A phenylalanine lies near the end of the target chain, its ring available to a binder alongside a short β-strand and the helix that follows that strand. The target is a portion of 2-dehydro-3-deoxy-phosphogluconate aldolase from Pseudomonadota, and the binder is an 89-residue minibinder. Every structure and every outcome described here comes from computation, with no affinity measured.

Target sequence: MAKALVAGGVRVLEVTLRTECAVDAIRAIAKEVPEAIVGAGTVLNPQQLAEVTEAGAQFAISPGLTEPLLKAATEGTIPLIPGSALFPN

Starting binder sequence: SLERLERILEELEREFNEMMSEVYPKESGGGGRPPFRVEVSAWPLEEGGEFIISLRLTFDEPVSPEVIEEIARKMREIFRRALEALRED

Predicted structure:
């Protein structure tokens, strides 16, 4: 079971992967706001998962947990979370 | 308490509106819709009276590296004030 990213009084920041600058924003926020748990939303494939992990994301959220993405998450360093975990649809 | 949470969420929304005005001032000719959106939510933690404050940042259009850095700095300040507000009660 993926561990929830929860800490008392902690702030969580999800950056949705919609445009190219989202990865740059994750990197900047990870650097500038170390007290926030920054993550990536709408991660759809292993390449995106790798890019956001390298940028400093501490979690990834996907609307579709495909087999390639799940395999990449198993080999990766950050948890992969179903899309409704932080923002219910 | 629920009233405290609602107050904090309202303050966060106000802060983000101010951030958007500072990042995209009307004088620059960017009087259309802003190129990014922020959604705010909070979840109470079981026992302890603490909350997880979650922000979802979405870029609808690419923005410059300078704008990304300014957003990150303002996010840090907003998170600091929100955390202090939670601690004051």
């Amino acid at each position: 079971m993926a561990k929830a990213l929860v800490a008392g009084g902690v702030r969580v920041l999800e950056v949705t992967l919609r445009t190219e600058c989202a990865v740059d924003a994750i990197r900047a926020i990870a650097k500038e706001v170390p007290e926030a748990i920054v993550g990536a939303g709408t991660v759809l494939n292993p390449q995106q998962l790798a890019e956001v992990t390298e940028a400093g994301a501490q979690f990834a959220i996907s609307p579709g947990l495909t087999e390639p993405l799940l395999k990449a998450a198993t080999e990766g360093t950050i948890p992969l979370i179903p899309g409704s975990a932080l923002f219910p649809n | 308490s629920l009233e405290r949470l609602e107050r904090i969420l309202e303050e966060l929304e106000r802060e983000f509106n101010e951030m958007m005005s500072e990042v995209y001032p009307k004088e620059s000719g960017g009087g259309g819709r802003p190129p990014f959106r922020v959604e705010v939510s909070a979840w109470p933690l079981e026992e302890g009276g603490e909350f997880i404050i979650s922000l979802r940042l979405t870029f609808d259009e690419p923005v410059s590296p300078e704008v990304i850095e300014e957003i990150a700095r303002k996010m840090r300040e907003i998170f600091r004030r929100a955390l202090e507000a939670l601690r004051e009660d």

In the starting model, the binder's second strand pairs with the target's strand, with backbone hydrogen bonds from binder I53, L55 and L57 to target V12, E14 and T16. The binder's third helix lies against the target's helix, and its first strand reaches the phenylalanine, F87. Each round edits the reference, meaning the best design so far, and is compared with it.

Round 1 makes the binder edits E50K, F59Y and R73N. E50, in a loop, grazes target G8. F59, at the end of the second strand, rests against target C21 and A25 and forms a backbone hydrogen bond to T19. Helical R73 lies against target E32. Introduce these edits and what you get is a large decline in predicted binding. The variant has no reliable modelled placement. A hydroxyl may be unwelcome beside C21 and A25, or E32 may miss its positive neighbour, but the edits cannot be judged separately. The starting design remains the reference.

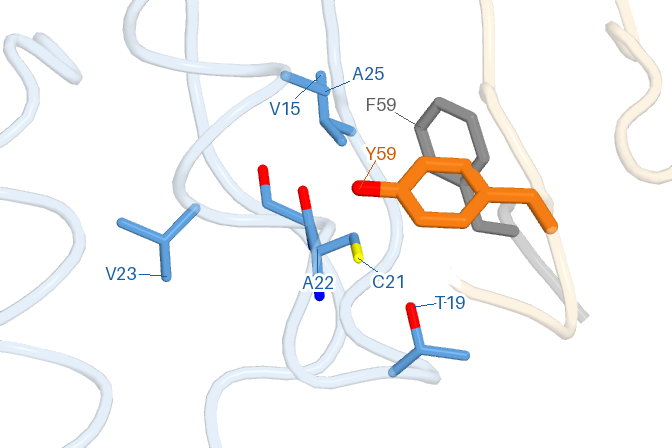
Binder edit F59Y near target T19, C21 and A25, with the old side chain gray, the new one orange and target residues blue. These views use one predicted model apiece and draw its polar contacts as dashes; only those that persist from model to model count as bonds in the text.

Round 2 combines E39R, S54L, F59I and L83M. On the binder's strands, E39 brushes target F87, S54 sits against it, and F59 covers C21 and A25. Helical L83 touches target R11. Per the calculation, the set appears to boost binding, and it becomes the reference. Binder L54 now meets target V12, I59 keeps T19 and C21, M83 stays on R11, and R39 finds no lasting partner. Binder L57 gains target V15, while L45 loses V6 and T58 loses its hold on T16. Replacing serine with leucine beside a valine plausibly buries more nonpolar surface, though the credit belongs to the group.

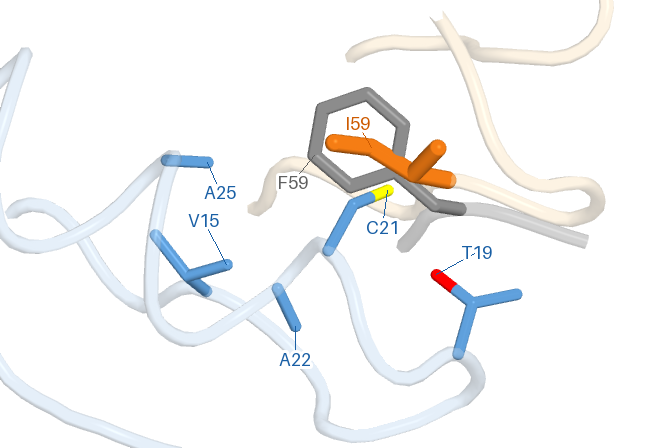
Binder edit F59I, with target V15, T19, C21 and A25 nearby.

Round 3 tries R56Y, T58P and D60Q. In the binder's second strand, R56 leans on target F87 and T58 skims T16 and R18. Just beyond, D60 forms a salt bridge with R18. There is reason to expect that these edits make binding much weaker, and they are dropped. No dependable bound structure emerges. Proline lacks an amide hydrogen and tends to distort a strand, and glutamine cannot supply the charge for the salt bridge, so either could contribute.

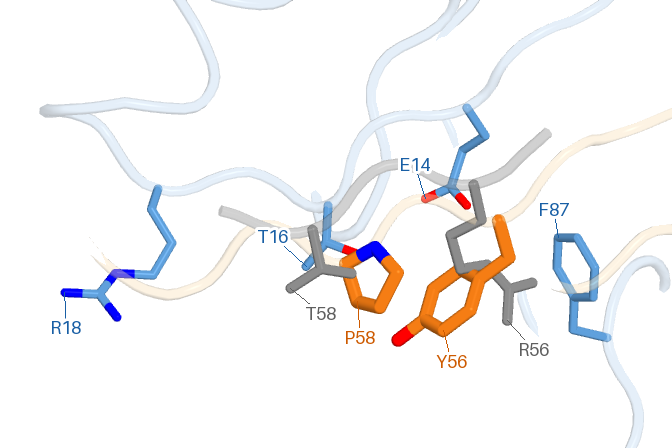
Binder edits R56Y and T58P beside target E14, T16, R18 and F87.

Round 4 tests I52A alone, shortening a second-strand side chain that contacts target V10 and V12. The edit is predicted to spare affinity for the target, and the reference stands. Binder A52 touches target V6, as does L45, and binder L86 reaches target G9, while I53 loses its backbone bond to V10. Small rearrangements seem to compensate for the missing bulk.

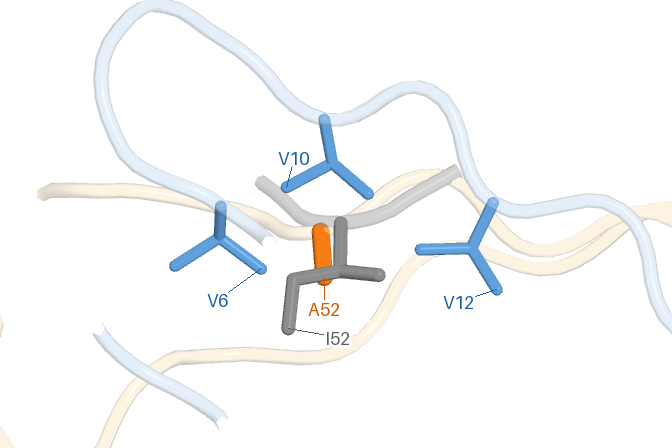
Binder edit I52A among target V6, V10 and V12.

Round 5 brings L55I, E77R and R87A. Binder L55 pairs through its backbone with target V12 and E14 and sets its side chain against L13. Binder E77 and R87, both helical, have no persistent partners. Should these edits be adopted, the target is expected to be held about equally tightly, so they are left out. I55 reproduces the leucine's contacts, as suits a strand-friendly isomer. R77 stays free and A87 grazes target V6. Binder M75 gains target I29 and R80 bridges to E35, without evident net benefit.

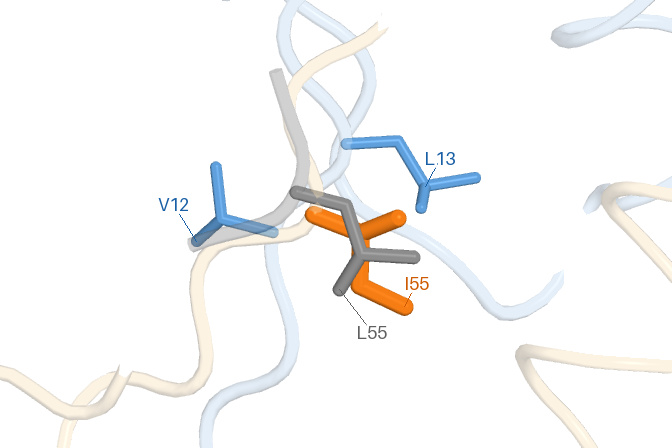
Binder edit L55I next to target V12 and L13.

Round 6 makes L55R, M75L and F79W. Binder L55 and helical M75 both touch target L13. F79, a turn further along the helix, contacts target R11, V33 and A36 and has a backbone hydrogen bond to R11. Introduce the three and what you get is a decline in predicted binding, leaving the reference unchanged. The model cannot place this variant with confidence. A charge next to L13 and a larger ring at position 79 are both plausible liabilities.

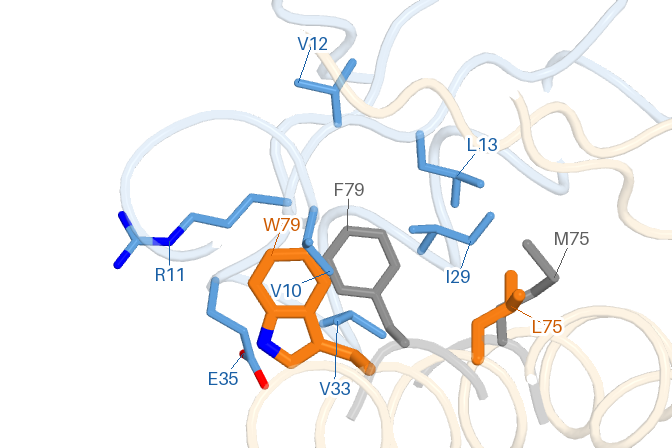
Binder edits F79W and M75L, with target R11, L13, I29 and V33 among the residues drawn.

Round 7 combines L57D, A72V, R76K and F79Y. Binder L57 pairs with target E14 and T16 and covers V15. On the binder's helix, A72 meets target A28, I29 and E32, R76 meets E32 and V33, and F79 meets R11, V33 and A36. According to the prediction, the set appears to compromise binding severely, and it is discarded. No trustworthy pose is found. Aspartate is a poor strand former and a poor partner for valine, and added bulk at 72 or 79 may crowd the interface, but no cause is isolated.

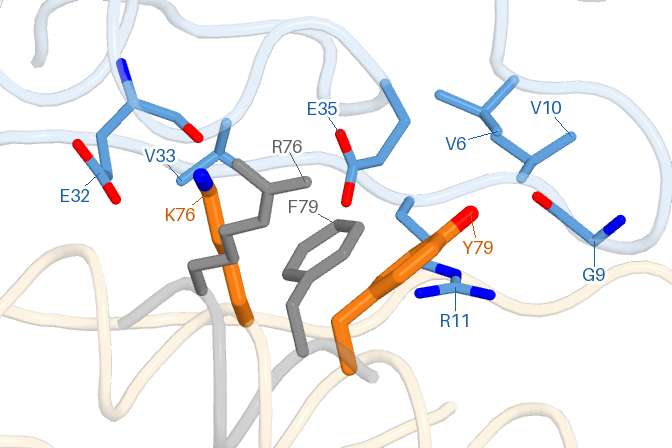
Binder edits F79Y and R76K, laid onto the reference pose near target R11, E32, V33 and E35.

Round 8 changes one residue in the binder's first strand, with W43R. The tryptophan lies against target A85 and L86. There is reason to expect that W43R makes binding stronger, and it enters the reference. The arginine still touches L86 and also hydrogen-bonds to the backbone of A85 and L86. A flexible side chain tipped with donors probably suits this loop's carbonyls better than a rigid ring does. Elsewhere, binder F51 pairs with target V10, extending the shared sheet, L54 reaches L86 and I68 reaches C21, while I59 leaves C21 and R76 eases off E32.

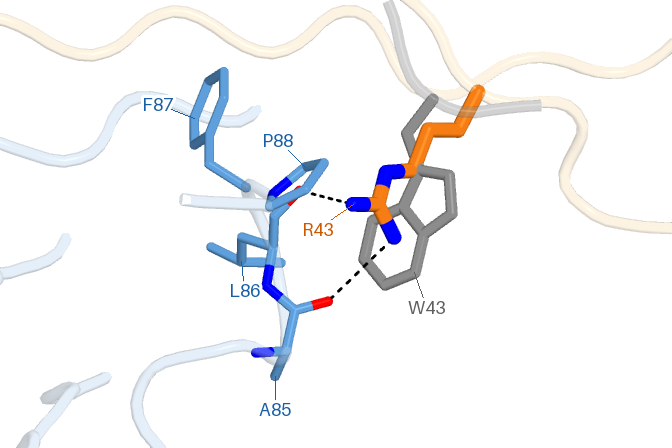
Binder edit W43R at the target loop of A85, L86, F87 and P88.

Round 9 tests A72W, where the binder's helix meets target A28, I29 and E32. The edit is predicted to compromise affinity heavily and is not kept. The variant yields no convincing complex. Because the edit stands alone, the loss traces to this position, and the likely explanation is that two helices close enough to meet at an alanine leave no room for an indole.

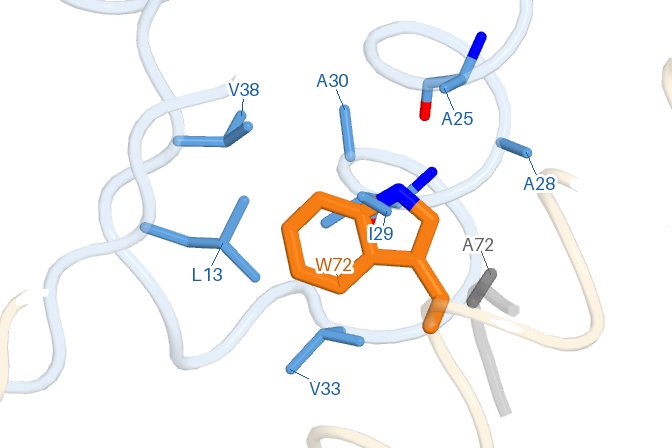
Binder edit A72W, laid onto the reference pose near target A25, A28, I29 and V33.

Round 10 makes D89E at the binder's last residue, which has no regular contact with the target. Should D89E be adopted, the modelled hold on the target stays about the same, and so does the reference. The glutamate is equally unengaged, as might be expected of a conservative change outside the interface.

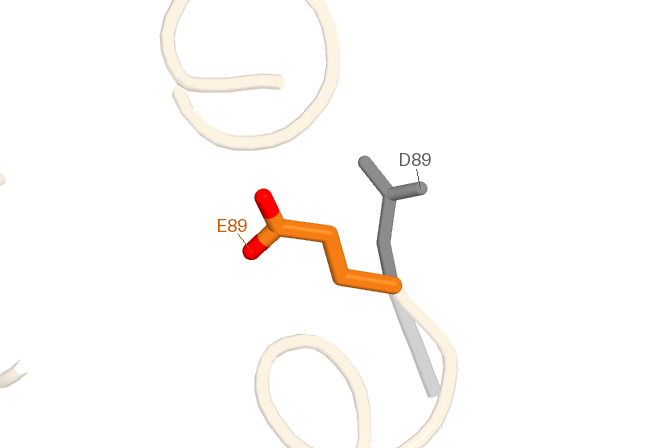
Binder edit D89E, with no target residue close enough to be drawn.

Round 11 brings T58E, F79L and D89M. Binder T58 rests on target T16 and R18, F79 spans R11, V12, L13 and A36, and D89 is free. Introduce these edits and what you get is an improvement in predicted binding, and a new reference. E58 lies along target R18 and forms a salt bridge with it, L79 retains only R11, and M89 has no partner. Binder I59 regains C21 and R76 regains E32, while I68 loses C21 and M75 loses L13. The new charge pair is the most evident explanation, although it is not tested alone. The aromatic ring at 79 proves dispensable in this combination.

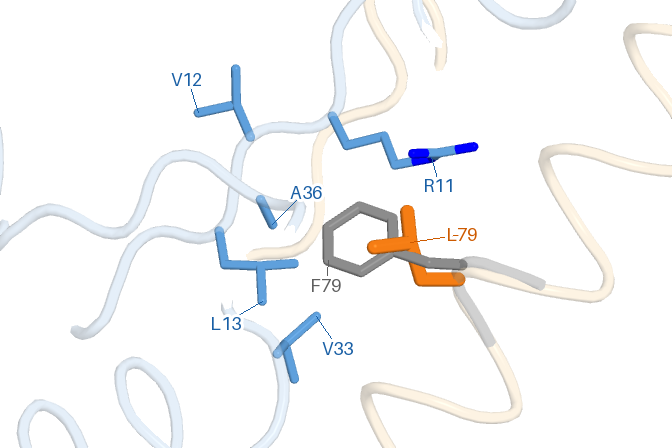
Binder edit F79L facing target R11, V12, L13, V33 and A36.

Round 12 combines P34L, E50R and F51V. In the binder's loops, P34 has no stable contact and E50 brushes target L5 and V6. F51, in the second strand, pairs with target V10. Per the calculation, the edits appear to boost binding, and all are carried forward. V51 keeps the backbone pairing, R50 skims target V6, G8 and V10, and L34 remains unengaged. Binder R43 loses its hydrogen bond to target L86. Valine's preference for strands may help, but the contacts do not explain the gain.

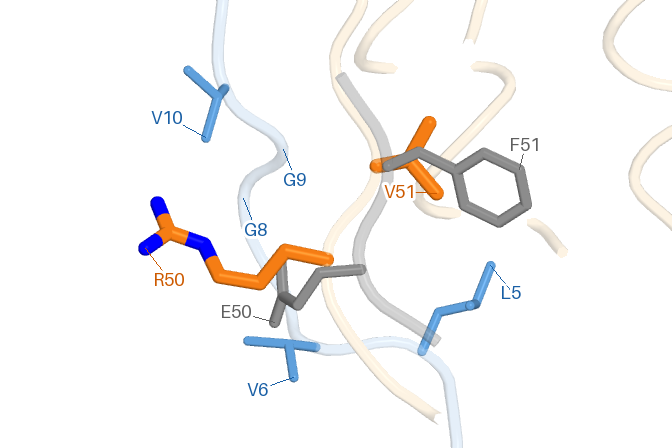
Binder edits E50R and F51V beside target L5, V6, G8, G9 and V10.

Round 13 tries L55I, M75L and R87A. Binder L55 pairs with target V12 and E14 and touches L13, M75 touches I29, and R87 sits near the like charge of target R11. There is reason to expect that these edits make binding neither appreciably stronger nor weaker, so the reference stays. I55 preserves the old contacts, L75 touches both L13 and I29, and A87 is clear of the target. The repulsion removed was perhaps small, since arginines can bend away from each other.

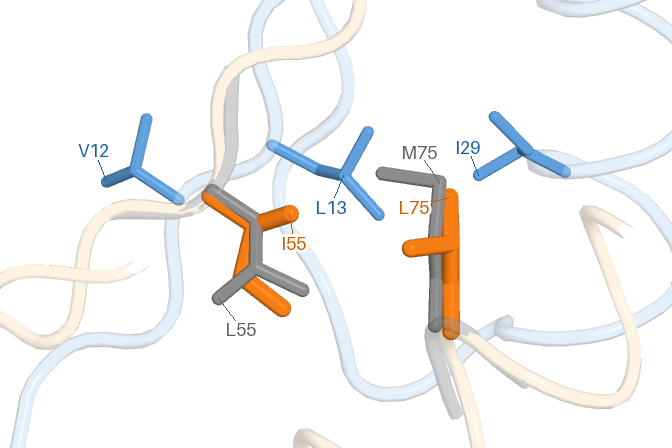
Binder edits L55I and M75L near target V12, L13 and I29.

Round 14 makes R43I, L54D, L57M and P62L. Binder R43 now lies against target F87, and L54 contacts V12, L86 and F87. L57 pairs with target E14 and T16 and covers V15, while loop residue P62 grazes T19 and C21. The edits are predicted to compromise affinity sharply and are set aside. Their bound arrangement is too uncertain to read. An aspartate among the nonpolar neighbours of position 54 is a strong suspect, and isoleucine at 43 gives up the arginine's side-chain donors.

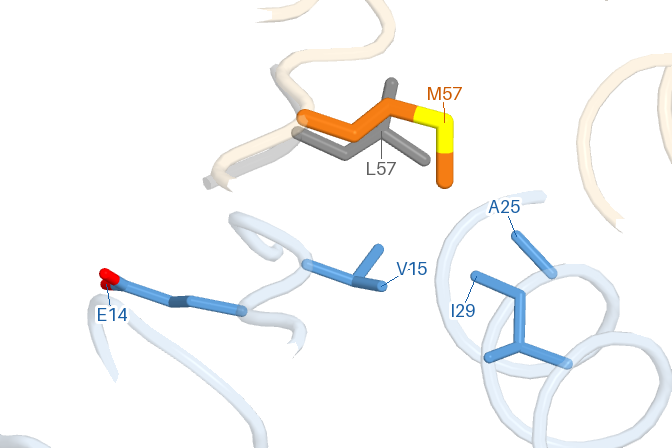
Binder edit L57M with target E14, V15, A25 and I29.

Round 15 combines G31E, F36M and L55I. Binder G31, in a loop, and F36, in the first strand, have no sustained target contact, while L55 engages target V12, L13 and E14. Should these edits be adopted, the target is expected to be held more weakly, so the reference is retained. I55 keeps the same partners, E31 and M36 acquire none, and binder I59 slips off target C21. L55I has accompanied neutral outcomes before, which suggests that the other edits may disturb the binder's own shape, though this is unproven.

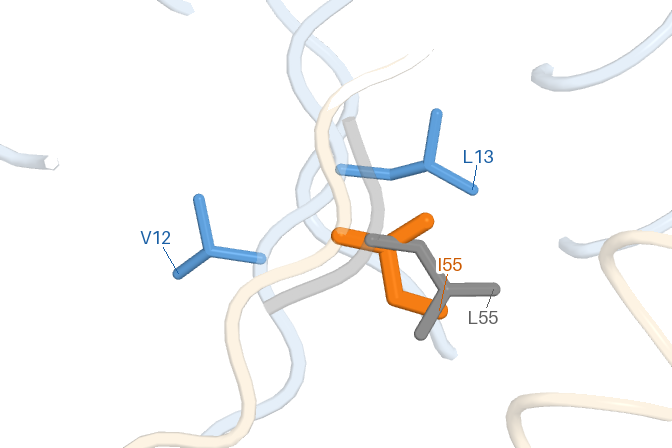
Binder edit L55I alongside target V12 and L13.

Round 16 tests M75L alone, at a helical position touching target I29. Introduce it and what you get is no real shift in predicted binding, and the reference holds. L75 contacts target L13 as well as I29, and binder R43 hydrogen-bonds to the backbone of target N89. Either medium-sized hydrophobic residue seems adequate here, and added contacts need not improve the prediction.

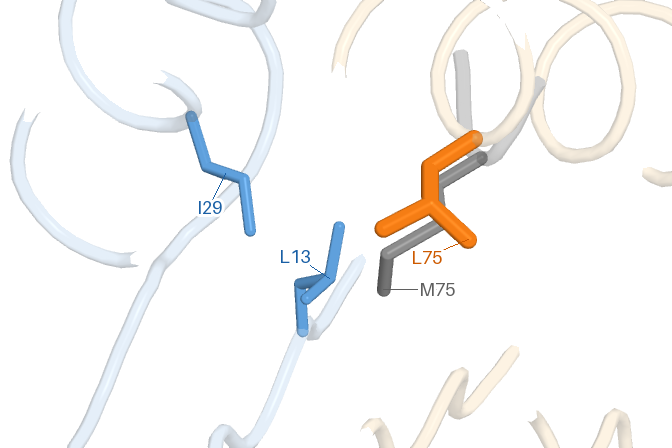
Binder edit M75L between target L13 and I29.

The best design overall is the reference from round 12, carrying P34L, E39R, W43R, E50R, F51V, S54L, T58E, F59I, F79L, L83M and D89M. Its interface is modelled with confidence, and its predicted binding is far better than that of the starting design.

Final binder sequence: SLERLERILEELEREFNEMMSEVYPKESGGGGRLPFRVRVSARPLEEGGRVIILLRLEIDEPVSPEVIEEIARKMREILRRAMEALREM

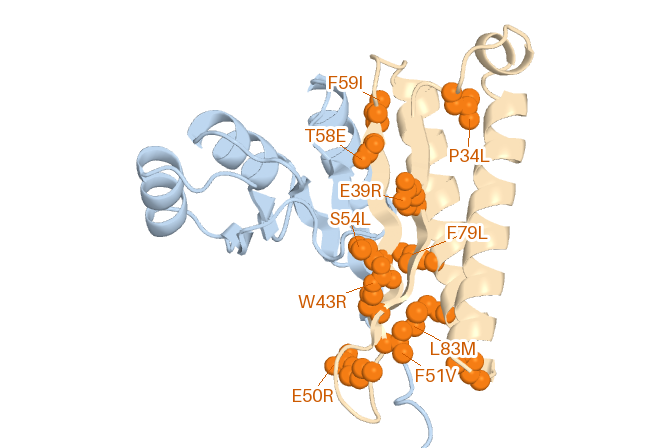
The whole final complex, with the target pale blue, the binder pale orange and side chains that differ from the start as orange spheres.

The predictions favor a binder that continues the target's sheet, with positions 51, 53, 55 and 57 pairing along target V10 to T16 and the backbone of 59 reaching T19. They favor nonpolar side chains on that strand: leucine at 54 against target V12, L86 and F87, leucine or isoleucine at 55 against L13, leucine at 57 against V15, and isoleucine at 59 against C21. Acidic residues at 58 and 60 complement target R18, and arginine is preferred to tryptophan at 43, beside the F87 loop.

On the binder's helix, the favored design has I68 against target C21, D24 and A25, a small alanine at 72, methionine or leucine at 75, and leucine at 79. Its arginines at 73 and 76 face target E32, with R76 also bridging to E35. The clearest thing to avoid is a bulky residue at 72. Less certainly, because they are tested only alongside other edits, the predictions argue against charges at 54, 55 or 57, proline at 58, loss of the acid at 60, tyrosine at 59, and rings larger than phenylalanine at 79.